Nanobody design against cold shock protein CspA

The target was cold shock protein CspA from Rhodobacterales, a member of a family of small proteins that bind single-stranded nucleic acids. The sequence used, possibly one domain of the protein, was: MPSGTVKWFNTTKGYGFIEPDEGGKDVFVHISQVERSGLTGLSDNMKVGYELTEGRDGRQMAGDIRPL

The binder was a nanobody (VHH) that started as: QVQLQESGGGLVQPGGSLRLSCAASGRTSGVLSVGWFRQAPGKGREFVASIIVEADDEDYTDSVKGRFTISRDNAKNTMYLQMNNLKPEDTATYYCARQDEEDYDPDDLSTMHWGQGTQVTVSS

Backbone model:
Amino acid sequence: MPSGTVKWFNTTKGYGFIEPDEGGKDVFVHISQVERSGLTGLSDNMKVGYELTEGRDGRQMAGDIRPL
Amino acid sequence: QVQLQESGGGLVQPGGSLRLSCAASGRTSGVLSVGWFRQAPGKGREFVASIIVEADDEDYTDSVKGRFTISRDNAKNTMYLQMNNLKPEDTATYYCARQDEEDYDPDDLSTMHWGQGTQVTVSS
């Protein structure tokens, strides 16, 4: 399971980025996926597990987000 | 509402370069992403590149990485696609696209704003 640290999440705009533990490009995360994971939001520097999924525009994003 | 107009397309030889522009009019705030898609005849519209505006986070489809660069000029409300080392496979109509923050839904593609398209033809 991929894991990382929430780099930032803007609760007003409803999106942010996760810095992967294994390195590489930061992963986009949107509030819709956060809510589908049973969460109400994310906090900066929060440790999370996630799965990569693909947005409608072909861009990868985080889904199945779990606090660690 | 929001209107997007592409320019800069044309006919170019393989290995050549073009720079596409997308001028936007209307509201300039509340934008999640801007980007480029392309469509060859008889095929679906395909993702090329995008920027998540607040983070300046660029993403590219694999076939254009290292050759295409997306950028934007906020003062002119204009976005660009610099296309280098063009190949015949890049031949398509290129559309600029905009996704606003307030109506983004990963399961609903109907909220994208599209330009009219500009033709890029790469042929010897």

The site lay mostly on the target's strands, where Trp8, Tyr15, Phe17, Phe28 and His30 formed an aromatic surface. Around it were Lys7, Lys13, Lys25, the helix residue Arg36 and a stretch from Arg56 to Met61. Numbering is sequential along each chain and follows no antibody scheme. All structures and binding effects described here were inferred by computation, not observed. Each candidate was made from the best design so far, called the template, and compared with it.

The first candidate changed glutamate 54 to leucine in CDR2 and was inferior by the score. The glutamate had formed a salt bridge with target Lys13 and rested against Tyr15. With leucine, the nanobody could not be placed reliably. Loss of the charge pair is a plausible cause, though there were no dependable new contacts to examine.

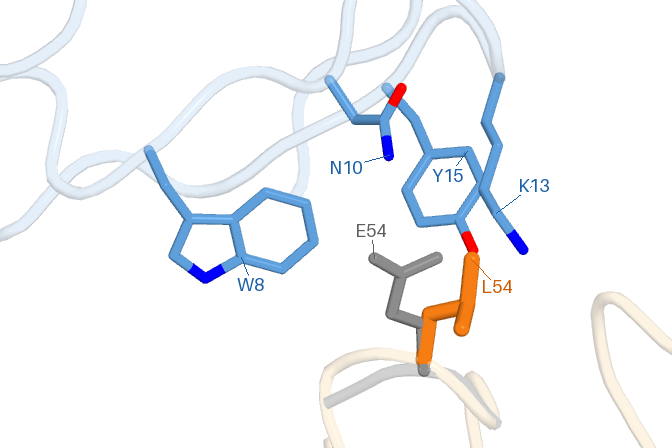
Glutamate 54 to leucine, overlaid on the template's pose, with the old side chain gray, the new one orange and target Trp8, Asn10, Lys13 and Tyr15 blue. In every panel, a dashed line is a polar contact in that particular model; only those that persist from model to model count as bonds in the text.

Mutating glutamate 58 to aspartate in CDR2 left the score about level. A backbone hydrogen bond to target Lys25 gave way to a salt bridge with the same lysine. Exposed charge pairs compete with water, which may be why the new one added little.

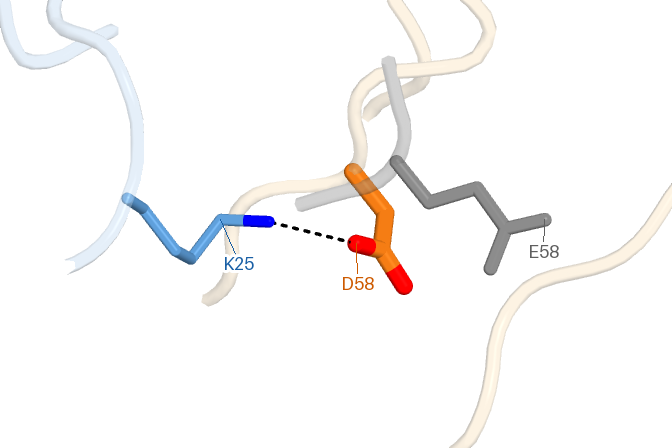
Glutamate 58 to aspartate, with target Lys25.

Next door, aspartate 59 to asparagine scored on a par with the template. The aspartate had lain against target Arg59, whereas the neutral amide hydrogen-bonded to Lys25, and binder Ser33 picked up a hydrogen bond to the arginine. The exchange appeared to be an even one.

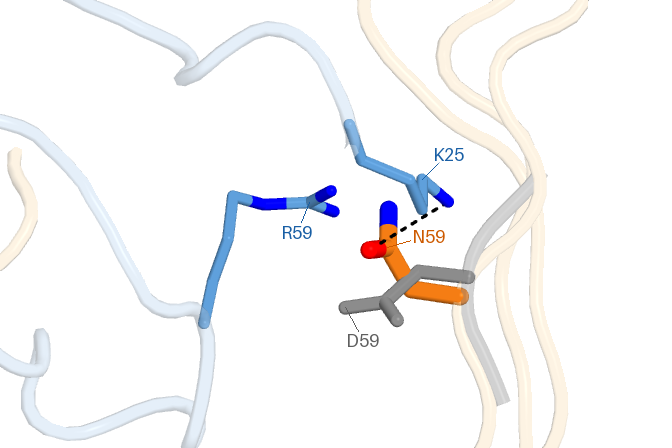
Aspartate 59 to asparagine, with target Lys25 and Arg59.

In CDR3, aspartate 107 to tyrosine made no clear difference to the score. The salt bridge to target Arg36 was lost. The tyrosine leaned on that arginine instead, hydrogen-bonded to Gln33 and made a backbone hydrogen bond to Arg56, which together probably made up for the missing charge.

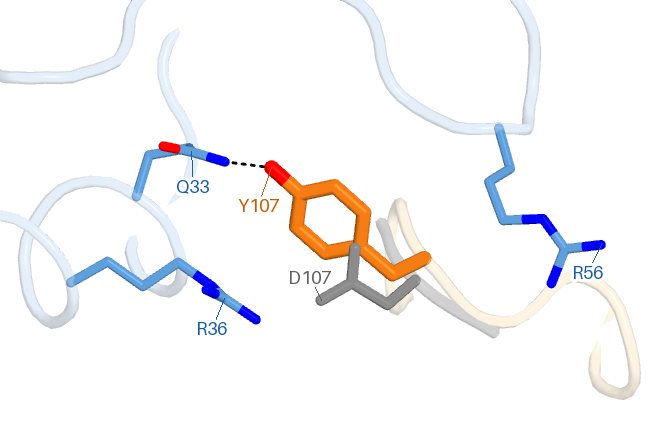
Aspartate 107 to tyrosine, with target Gln33, Arg36 and Arg56.

A candidate with serine 50 to threonine in CDR2 roughly tied with the template. Serine had hydrogen-bonded to target Arg59, while threonine, with its extra methyl group, packed against it. Either small side chain seemed acceptable there.

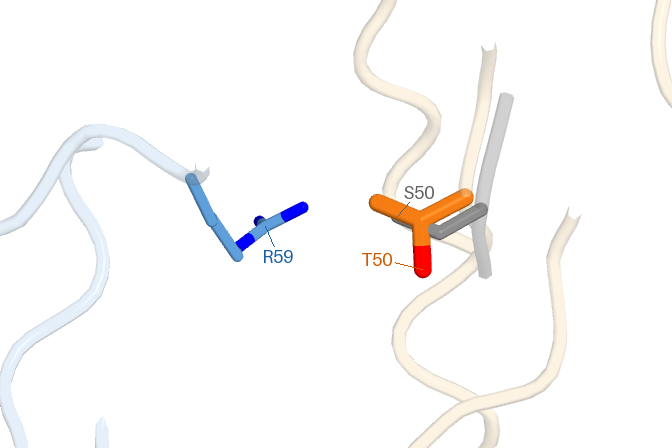
Serine 50 to threonine, with target Arg59.

Three CDR2 mutations together, alanine 55 to glutamate, aspartate 57 to threonine and glutamate 58 to threonine, also scored about the same as the template. Glu55 kept alanine's contact with target Phe17 and added a salt bridge to Lys7 and a hydrogen bond to Trp8. Thr57, however, lost the salt bridges to target Lys25 and Arg59 and only grazed Phe17 and Asp26. Thr58 preserved the backbone bond to target Lys25. Gains and losses may have cancelled.

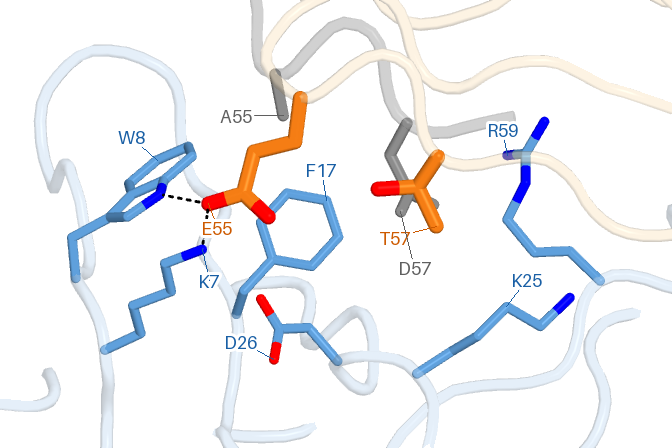
Alanine 55 to glutamate and aspartate 57 to threonine, with target Lys7, Trp8, Phe17, Lys25, Asp26 and Arg59.

Combining aspartate 57 to tyrosine and aspartate 59 to arginine in CDR2 with leucine 109 to tyrosine in CDR3 gave a candidate far inferior by the score. No reliable complex was predicted. The aspartates had sat by target Lys25 and Arg59, and the leucine against Arg56. Removing two acids and adding a positive charge and bulk probably suited this basic region poorly, but the three effects could not be separated.

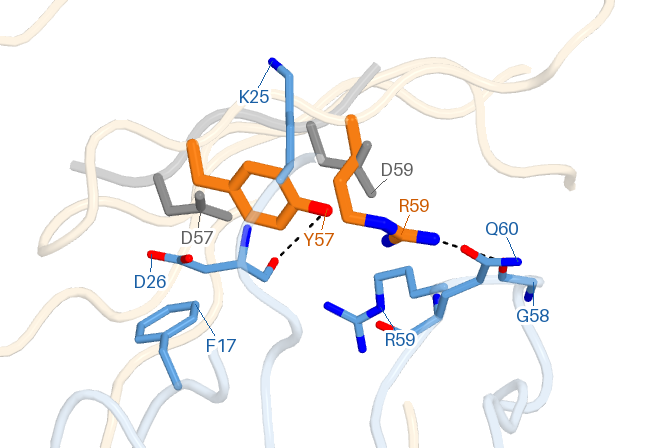
Aspartate 57 to tyrosine and aspartate 59 to arginine, with target Phe17, Lys25, Arg59 and their neighbours.

Alanine 55 to glutamate on its own was superior by the score, and this candidate replaced the starting design as template. Alanine had touched only target Phe17. The longer glutamate also reached Lys7 and Trp8, forming a salt bridge and a hydrogen bond, and binder Glu54 settled against Trp8 too. These gains apparently outweighed the nearby negative charge of target Asp26. The result suggested that the two threonines had earlier offset this benefit.

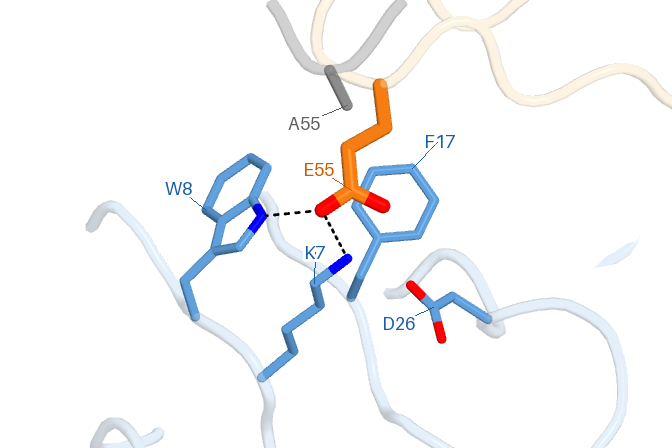
Alanine 55 to glutamate, with target Lys7, Trp8, Phe17 and Asp26.

With leucine 32 to tyrosine in CDR1, plus isoleucine 52 to glutamate and glutamate 54 to phenylalanine in CDR2, the next candidate was far inferior by the score. Leu32 had covered target Tyr15 and Phe28, Ile52 had covered Phe17, Phe28 and Arg59, and Glu54 had paired with Lys13. The mutant had no trustworthy position on the target. Burying a charge against phenylalanines was probably costly, and a nonpolar residue at 54 had already fared poorly alone.

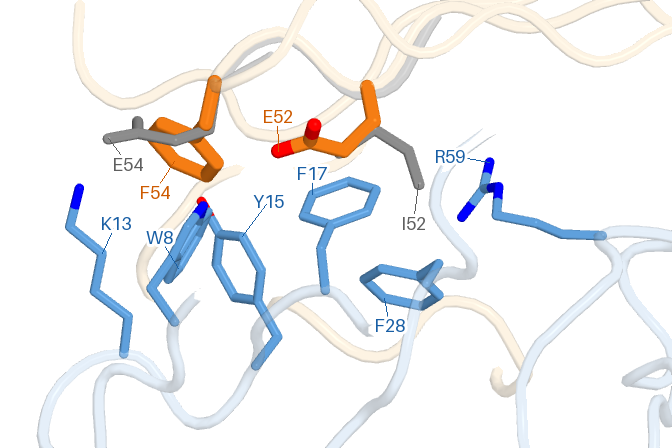
Glutamate 54 to phenylalanine and isoleucine 52 to glutamate, overlaid on the template's pose, with target Trp8, Lys13, Tyr15, Phe17, Phe28 and Arg59.

Leucine 32 to isoleucine, aspartate 57 to asparagine and glutamate 58 to isoleucine proved superior by the score, and all three were carried forward. Ile32 kept the contacts with target Tyr15 and Phe28, and Ile58 kept the backbone bond to Lys25, which needs no particular side chain. Asn57 stayed on target Phe17 and traded the Lys25 salt bridge for hydrogen bonds to Arg59 and the backbone of Asp26. Binder Asp107 also engaged target Arg56. An amide can both donate and accept hydrogen bonds, which may have suited this mixed environment, although none of these mutations was tested alone.

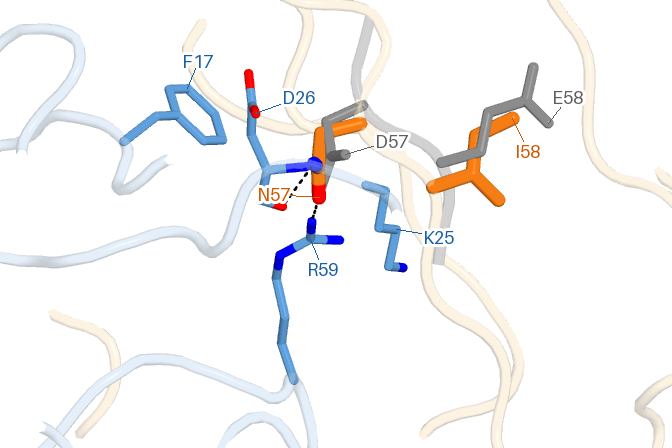
Aspartate 57 to asparagine and glutamate 58 to isoleucine, with target Phe17, Lys25, Asp26 and Arg59.

The candidate carrying isoleucine 52 to proline, aspartate 59 to glycine and proline 106 to leucine came out far inferior by the score. It could not be modelled convincingly on the target. In the template, Ile52 lay on the target's phenylalanines, Asp59 bonded to the backbone of target Gln60, and Pro106 in CDR3 touched target His30 and Met61 while pairing backbone to backbone with Arg56 and Asp57. All three mutations alter backbone flexibility, so distorted loops were a reasonable suspicion.

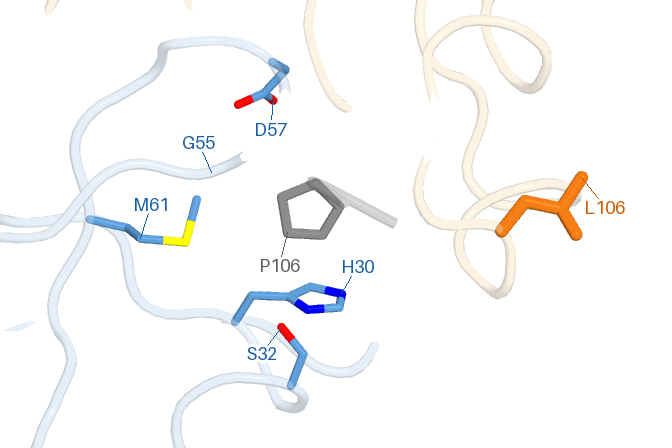
Proline 106 to leucine, overlaid on the template's pose, with target His30, Ser32, Gly55, Asp57 and Met61.

Serine 29 to glutamate and isoleucine 32 to leucine in CDR1, with methionine 112 to tyrosine in CDR3, were together inferior by the score. Position 29 made no lasting target contact before or after. Tyr112 packed against and hydrogen-bonded to target Asp57, which methionine had only brushed. However, Leu32 touched target Tyr15 without Phe28, and binder Ser50 and Asn57 lost hydrogen bonds to target Arg59. Those losses may have outweighed the gain.

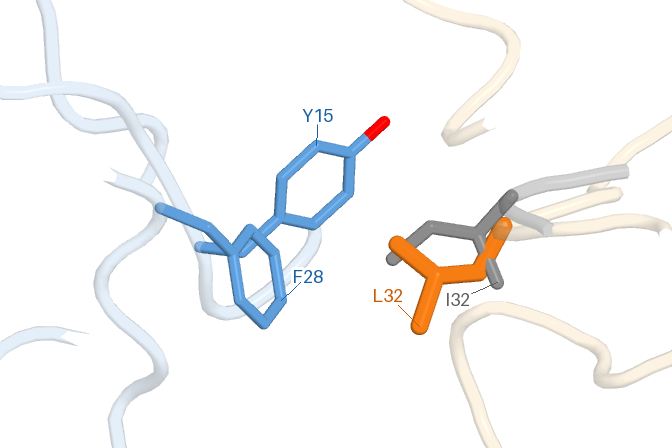
Isoleucine 32 to leucine, with target Tyr15 and Phe28.

A related set, isoleucine 32 to leucine, glutamine 99 to valine and methionine 112 to tyrosine, was superior by the score and became the template. Tyr112 again engaged target Asp57, but now Leu32 reached both Tyr15 and Phe28. Binder Asn57 kept its bonds to target Arg59, and framework Phe47 gained contact with that arginine, though Ser50 lost its backbone bond to it. This candidate differed from the previous one only at positions 29 and 99. Neither held a steady contact with the target, so their influence was presumably indirect, perhaps through loop shape.

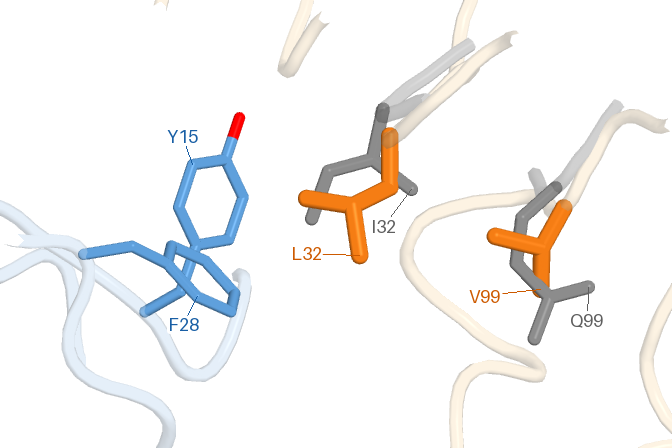
Isoleucine 32 to leucine and glutamine 99 to valine, with target Tyr15 and Phe28.

Changing leucine 32 to valine, aspartate 59 to tryptophan and tyrosine 104 to tryptophan made the design far inferior by the score. The shorter Val32 lost target Phe28. Trp59 gave up a salt bridge to target Lys25 and the bond to the Gln60 backbone. In CDR3, Trp104 gained target Tyr15 but lost tyrosine's hydrogen bond to Asp57. Binder Ile52 also came off target Phe17, suggesting that the altered side-chain sizes had shifted the central packing.

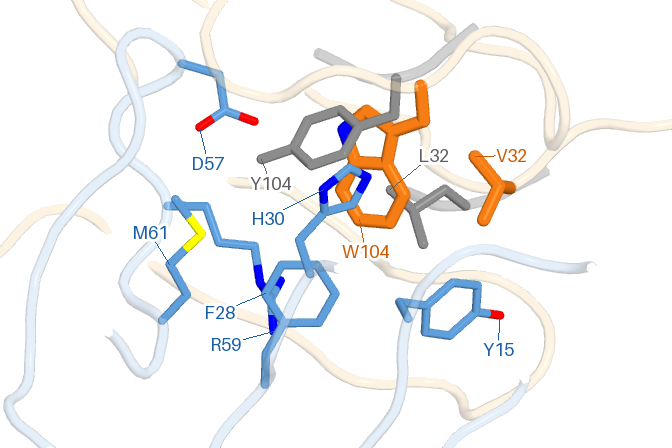
Tyrosine 104 to tryptophan and leucine 32 to valine, with target Tyr15, Phe28, His30, Asp57, Arg59 and Met61.

Leucine 32 to lysine, glutamate 55 to glutamine and glutamate 101 to leucine were likewise far inferior by the score. Lys32 no longer rested on the target's aromatic rings. Gln55 retained only target Phe17, losing Lys7 and Trp8. Leu101 in CDR3 still touched target Tyr15, but without the hydrogen bond to it or the salt bridge to Lys13. Binder Glu102 took over that salt bridge, which was apparently too little compensation.

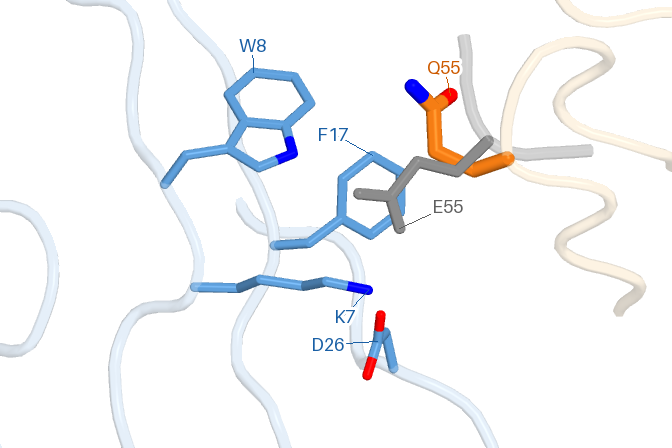
Glutamate 55 to glutamine, with target Lys7, Trp8, Phe17 and Asp26.

Isoleucine 51 to leucine in CDR2 was inferior by the score. Both side chains merely skimmed target Arg59, and binder Glu54 even regained a salt bridge to target Lys13. The contacts did not explain the result.

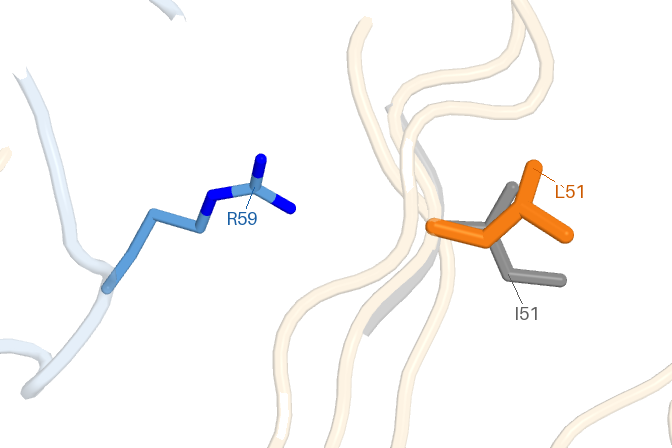
Isoleucine 51 to leucine, with target Arg59.

The best design overall was the template that introduced Val99 and Tyr112. It also carried Glu55, Asn57 and Ile58, with position 32 back to leucine. It was far superior to the start by the score, and its interface was predicted with confidence. Its sequence was: QVQLQESGGGLVQPGGSLRLSCAASGRTSGVLSVGWFRQAPGKGREFVASIIVEEDNIDYTDSVKGRFTISRDNAKNTMYLQMNNLKPEDTATYYCARVDEEDYDPDDLSTYHWGQGTQVTVSS

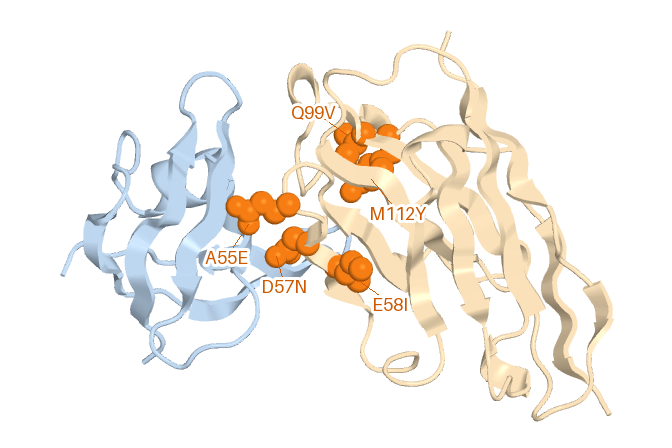
The whole final complex, with the target pale blue, the binder pale orange and side chains that differ from the start as orange spheres.

The predictions favored a binder that covered the target's aromatic surface with nonpolar side chains and met the surrounding lysines with acids. In the centre, that meant leucine or isoleucine at binder position 32, Ile52 and Tyr104, lying over target Tyr15, Phe17, Phe28 and His30. At the rim, Glu55 reaching target Lys7 and Trp8 was the one gain shown by a single mutation. Glu101 paired with target Lys13, and glutamate was preferred to leucine at 54, although in the final model it lay on target Trp8 and Tyr15 without a salt bridge. Hydrogen bonds from binder Ser50 and Asn57 held target Arg59, while Tyr104, Tyr112 and the Pro106 backbone held target Asp57. Asn57, Ile58, Val99 and Tyr112 were supported only in combinations.

Binder positions 50, 58 and 107 tolerated the substitutions tried, and 59 accepted asparagine. The predictions went against leucine at 51, and against combinations that put charges on the aromatic centre, removed the acids at 55 and 101, placed large residues at 59, or added or removed proline in the contacting loops.